Biochemist: The target is a Bacillota acetyltransferase (GNAT) domain-containing protein: MEHDYFVKCNGFILRPLRKSDLELLRKWRNSDNIRIWFLNQGIIDTNQQMKWFEKYVRKHNDLMFIIEETEELMRPVGAVALYNIDDHLLEAEFGRLMIGDSEARGKYLGLKVTKALCDFGFNTLKLKKIYLEVYEDNKPAIKIYKKCGFQYEREYIKNRRKIIVMQKMAERVMENEKED

The starting minibinder is: DAVVVLGDGEDRDIGRRLSALFERFGADPDSLPGQLVRVAVPFLLGIASSASARLRDELRRDPRGRRRVAALEAANAEGDPDRVIDALERVVTS

Modelled complex:
Amino acid sequence: MEHDYFVKCNGFILRPLRKSDLELLRKWRNSDNIRIWFLNQGIIDTNQQMKWFEKYVRKHNDLMFIIEETEELMRPVGAVALYNIDDHLLEAEFGRLMIGDSEARGKYLGLKVTKALCDFGFNTLKLKKIYLEVYEDNKPAIKIYKKCGFQYEREYIKNRRKIIVMQKMAERVMENEKED
Amino acid sequence: DAVVVLGDGEDRDIGRRLSALFERFGADPDSLPGQLVRVAVPFLLGIASSASARLRDELRRDPRGRRRVAALEAANAEGDPDRVIDALERVVTS
């Protein structure tokens, strides 16, 4: 959806995805080291990327961000989203995480972005639950999600690959208030 | 660490205007307009950024960059994010 959220954390900013970002997004998504971790592993051409964006802007439940690195590089380095947002259940899916710029890799940026977007989802969107899907053999990503407080929920098989569903619940603040 | 959100509640107008500036001018992070939009973000969020300070110093080496950075810094010194976003819109369109 079109949105105007800017989410700042140390060393980066998550800003709204715009039409002018689409070629960079397409380049990242089509790279071999990123493409293999998406459920649809096909190459995306310019027309497909534009058609996806035209549908994206009409949605009311999909917040995609560009990651701007703000410590050294001062440029776009990746993307991430909260999507399938349910206003009744107060739940959303985390995904589309890409660190596309090689100079931004190896700086724990994926971990930091995941934590910051979850905090945004819980504190600004008032979500009760955030969930994600990850290939079982993507052990580095599973480690990051566990460090972010995601826990195993269930698993299933699609296209002969095992997919893990993990979830994170909003922290309970009101009970702790009584014990102060 | 601490997460700061712009574009929620009272900051909604500044978020909308900043997002529009990224659409119009942010595509090339090495262009003068693309750099000006980026150096203003820490001011709008009320944060310090050594990378933004270094980029502002680089921009000052050229007269066009010097005048525009000076306008942004003068607006930020007023302590009002509305002044910063007003100045940013002016310097990227002039």

Structural biologist: Every structure and change in binding here is predicted, not measured.

Biochemist: The first trial makes Arg16→Ala and Ala51→Asn in the binder. Is there any cause for worry?

Structural biologist: Yes, predicted binding is far worse. Position 16, in helix 1, still touches target Asp4. In helix 3, Ala51 rests against target Glu71 and Met74, whereas asparagine leaves Met74 and hydrogen bonds to the backbone of target Thr70 and Glu71. Losing that nonpolar contact may hurt, but the two mutations can't be separated.

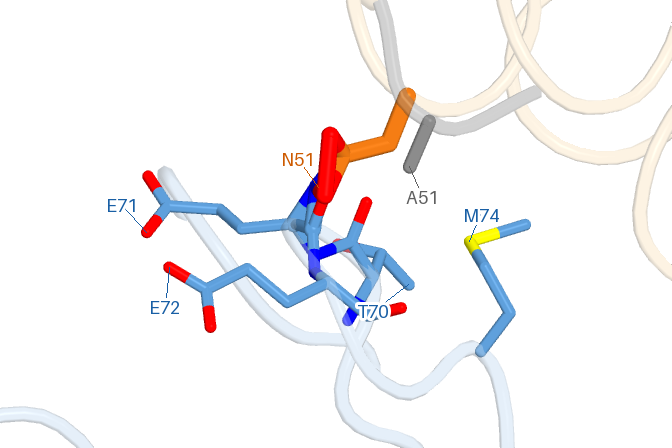
Ala51→Asn, with the old side chain gray, the new one orange, and target Thr70, Glu71, Glu72 and Met74 blue. Only one of the repeated predictions is pictured each time, with dashes for its possible hydrogen bonds; the description keeps to bonds found in a majority of the models.

Biochemist: How is binding affected by Ala2→Lys?

Structural biologist: Hardly at all, in the prediction. Either loop residue only grazes target Lys8 and Cys9, so the charge probably has little to act on. The starting design remains the template, the best so far.

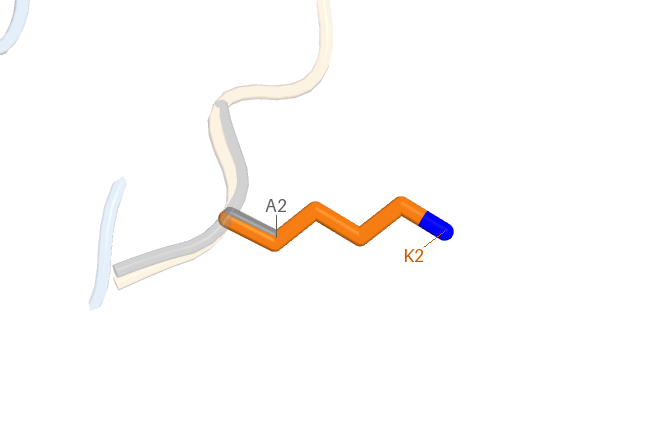
Ala2→Lys, with no target residue close enough to draw.

Biochemist: True or false: Ala2→Asp with Gly15→Leu changes binding very little.

Structural biologist: False; modelled binding deteriorates sharply. Asp2 stays peripheral, while Leu15 in helix 1 presses on target Phe6, which glycine scarcely reaches. Binder Leu6 loses its contact with that ring, Asp8 leaves target Thr124, and Ser19 loses its hydrogen bond to target Asp4. The leucine may crowd its neighbours, though the aspartate could contribute.

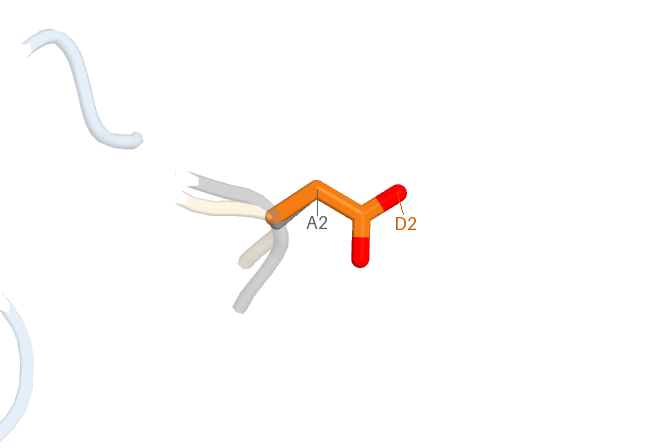
Ala2→Asp, with no target residue near enough to show.

Biochemist: Is Val4→Glu a gain or a loss?

Structural biologist: A predicted loss. Both residues pair strand 1 with target Lys8, backbone to backbone, and binder Ser19 even adds packing on target Asp4, so the contacts don't explain it. Perhaps valine's preference for strands helps hold the pairing.

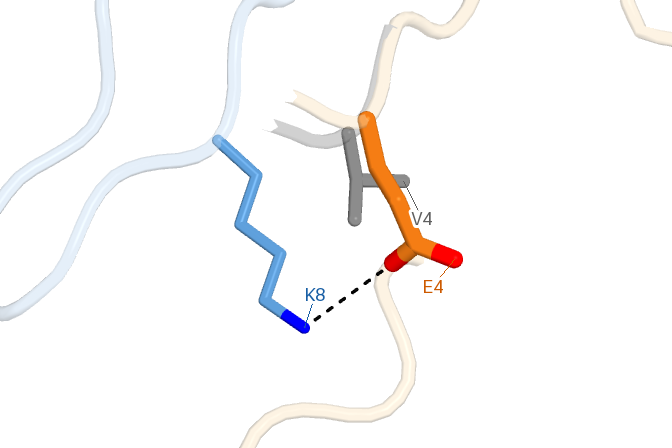
Val4→Glu beside target Lys8.

Biochemist: Should Ser49→Gln with Ala51→Ile worry me or please me?

Structural biologist: Worry you: binding is expected to be far worse. In the template, loop residue Ser49 brushes target Thr70, and Ala51 sits against target Glu71 and Met74. The variant can't be placed reliably, so its contacts are unknown. Isoleucine may be too bulky there, but that is a guess.

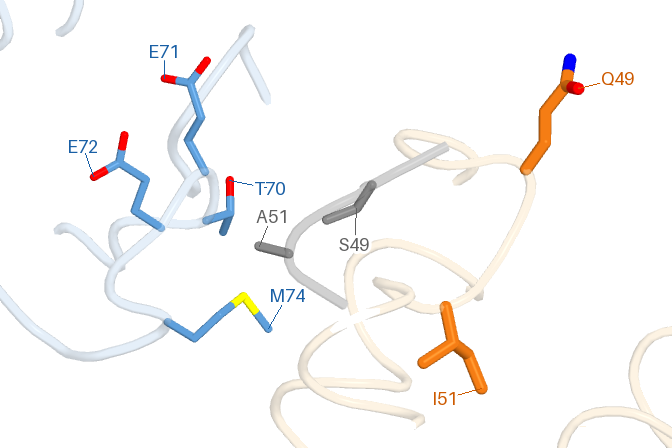
Ala51→Ile and Ser49→Gln laid onto the template's pose, with target Thr70, Glu71, Glu72 and Met74.

Biochemist: What does Leu45→Phe do to binding?

Structural biologist: It improves predicted binding, and this becomes the template. The helix 2 residue keeps target Lys8 and trades target Ile13 for Phe6, plausibly a favorable meeting of aromatic rings. Elsewhere, binder Asp1 reaches target Asn10, Leu55 meets target Met74, and Glu23 gains a hydrogen bond to target Ser20.

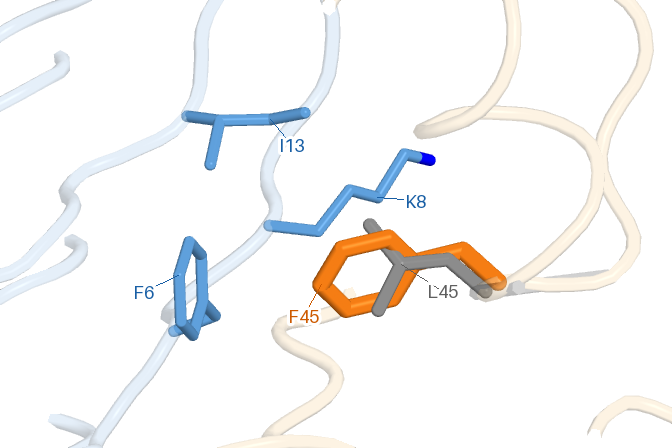
Leu45→Phe among target Phe6, Lys8 and Ile13.

Biochemist: True or false: Ala27→Arg makes little difference to this new template.

Structural biologist: True, as computed, so the template stays. Both loop residues merely skim target Ser20, and the flexible arginine can presumably remain in water.

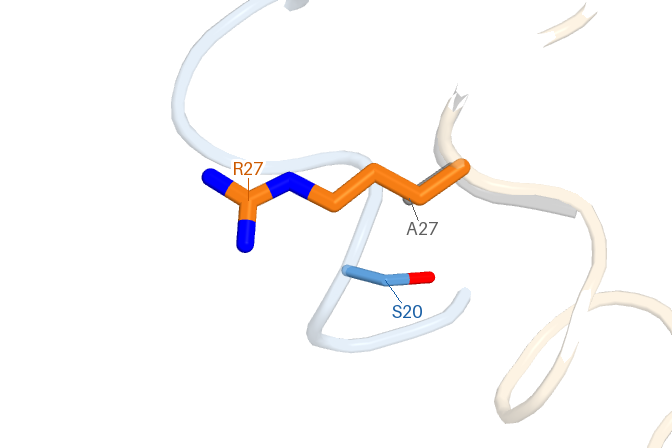
Ala27→Arg near target Ser20.

Biochemist: Would you call Ala2→Ser with Phe45→Leu a gain or a loss?

Structural biologist: A loss, by the prediction. Position 2 stays marginal, while Leu45 keeps target Lys8 but gives up Phe6. Binder Glu23 also loses its hydrogen bonds to target Ser20. Since Leu45→Phe helps on its own, reversing it is the likely cause.

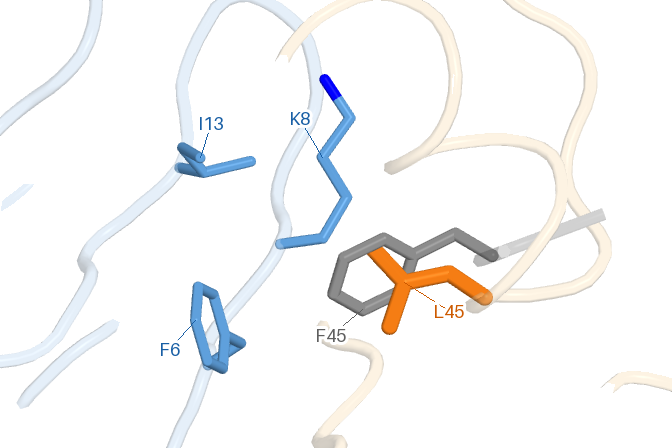
Phe45→Leu among target Phe6, Lys8 and Ile13.

Biochemist: Need I be concerned about Ala27→Val?

Structural biologist: Yes, binding is predicted to worsen. Valine, like alanine, hardly reaches target Ser20, so the contacts offer no reason. Size alone seems unlikely, because arginine is tolerated. Branching next to the backbone may suit this loop poorly.

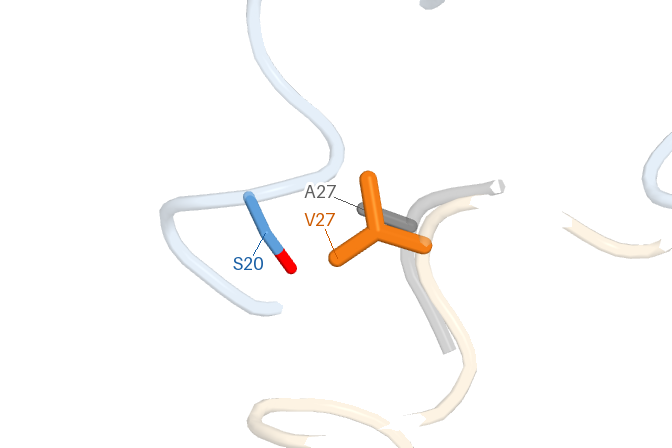
Ala27→Val near target Ser20.

Biochemist: How does binding respond to Ala51→Phe?

Structural biologist: Very badly, in the model. The ring keeps target Met74 but shifts from target Glu71 to Thr70. Binder Arg38 loses its own contact with Met74, Asp1 leaves target Asn10, and Glu23 loses a hydrogen bond to target Ser20, although Val3 gains target Asp119. This mutation stands alone, so it is the clearest suggestion that position 51 has little room.

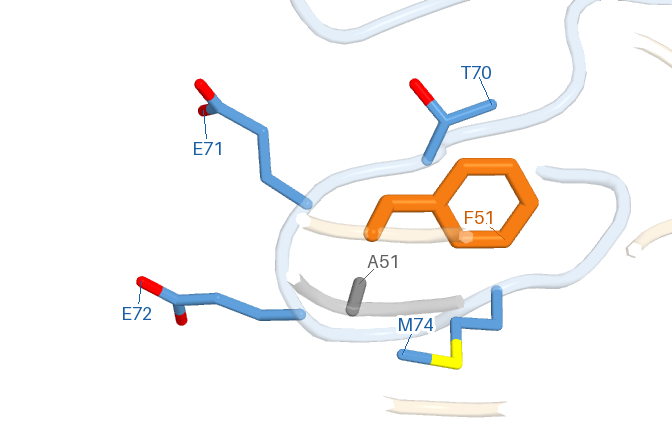
Ala51→Phe with target Thr70, Glu71, Glu72 and Met74.

Biochemist: True or false: Leu18→Phe leaves binding much as it is.

Structural biologist: False; computed binding declines. Either helix 1 residue lies against target Phe6. Binder Val3 gains contacts with target Val7, Cys9 and Asp119, while Glu23 loses its hydrogen bond to the backbone of target Ser20. With binder Phe22 and Phe45 already around Phe6, another rigid ring may fit less well than leucine.

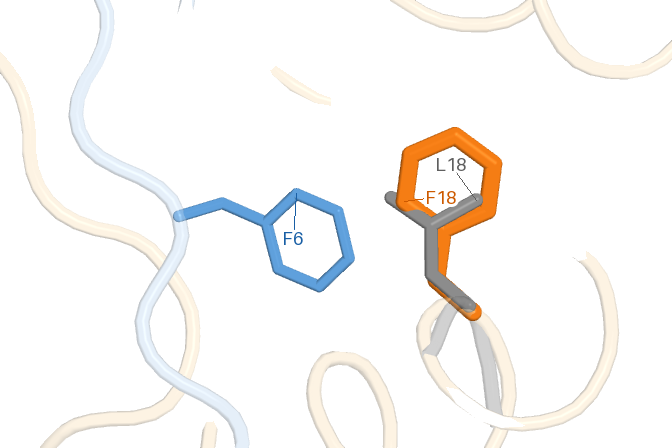
Leu18→Phe beside target Phe6.

Biochemist: And Ser19→Ala, gain or loss?

Structural biologist: A predicted gain, and it joins Phe45 in the template. This helix 1 serine hydrogen bonds to target Asp4 and Arg18 in the starting design, but in the Phe45 design it only contacts target Phe6, as alanine does. Removing a hydroxyl with no target partner beside a nonpolar ring may be the benefit. The gain comes even though binder Glu23 loses hydrogen bonds to target Lys19 and Ser20 and now lies near target Glu2, another negative charge.

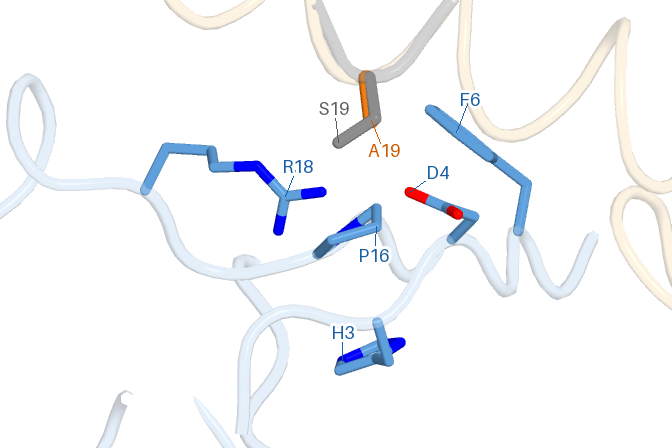
Ser19→Ala with target His3, Asp4, Phe6, Pro16 and Arg18.

Biochemist: Should I fear or welcome Asp8→Asn with Phe45→Tyr?

Structural biologist: Be wary: binding is expected to weaken. Loop position 8 keeps target Tyr5 and Thr124. Tyr45 retains target Lys8 but hydrogen bonds to the backbone of target Phe6 instead of packing against that residue. That may be a poor exchange, though I can't exclude an effect of Asn8.

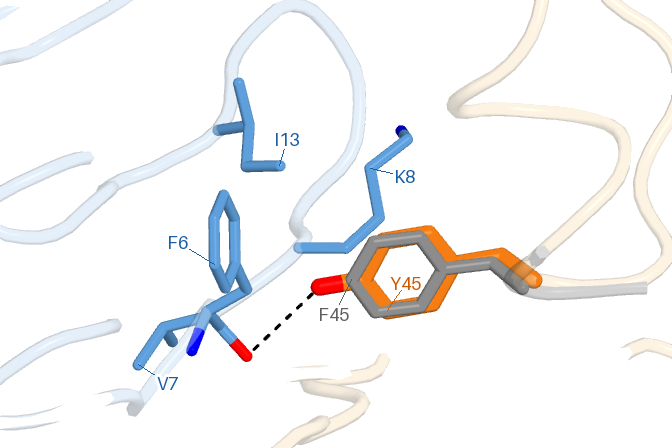
Phe45→Tyr with target Phe6, Val7, Lys8 and Ile13.

Biochemist: How is binding affected by Glu23→Asp with Ser50→Arg?

Structural biologist: Positively, in the prediction, and both enter the template. In helix 1, the shorter Asp23 is clear of target Glu2 and gains hydrogen bonds to the side chain and backbone of target Ser20. It still leans on target Arg18, though their salt bridge is gone. Binder Ala19 also picks up target Pro16. Position 50, in helix 3, makes no lasting target contact either way. Less repulsion and better hydrogen bonding are a plausible explanation, but neither mutation is tried alone.

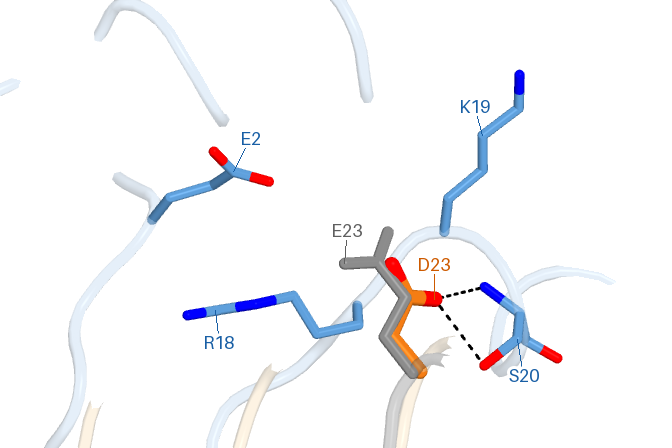
Glu23→Asp with target Glu2, Arg18, Lys19 and Ser20.

Biochemist: True or false: Asp8→Gln changes binding very little.

Structural biologist: True, as modelled, and the template is unchanged. Aspartate rests on target Tyr5 and Thr124, while glutamine only brushes them, which suggests those contacts contribute little.

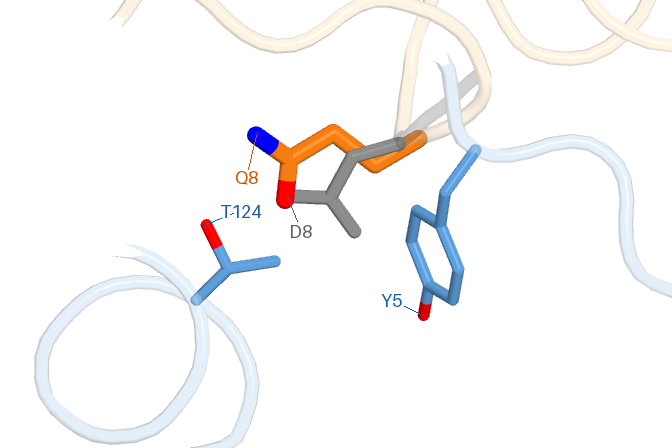
Asp8→Gln near target Tyr5 and Thr124.

Biochemist: Which design comes out best overall?

Structural biologist: The one carrying Ser19→Ala, Glu23→Asp, Leu45→Phe and Ser50→Arg. It is predicted to bind far better than the start, with a confidently modelled interface: DAVVVLGDGEDRDIGRRLAALFDRFGADPDSLPGQLVRVAVPFLFGIASRASARLRDELRRDPRGRRRVAALEAANAEGDPDRVIDALERVVTS

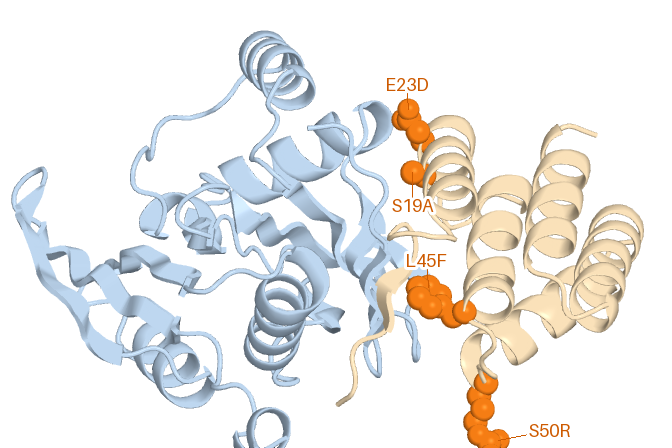
The final complex, with the target pale blue, the binder pale orange, and side chains that differ from the start as orange spheres.

Biochemist: So what does this target want from a binder?

Structural biologist: The predictions favor a fitted nonpolar cluster around target Phe6, made of binder Leu18, Ala19, Phe22 and Phe45. Beside it, binder Val4 and Leu6 pair through their backbones with target Lys8 and Phe6. They also favor a small alanine at binder position 51, against target Glu71 and Met74, and possibly a short aspartate at 23 for target Ser20. Binder Arg38 forms a salt bridge with target Glu68, Val41 covers target Ile13, and Val5 meets target Phe120, though these, like Leu6 and Phe22, are never varied.

On the binder, the predictions argue against bulk at 51, glutamate at 4, phenylalanine at 18 and valine at 27, and less certainly against leucine at 15 and tyrosine at 45. Around target Phe6, they favor a ring at one position and a methyl at another, so match each side chain to the room available.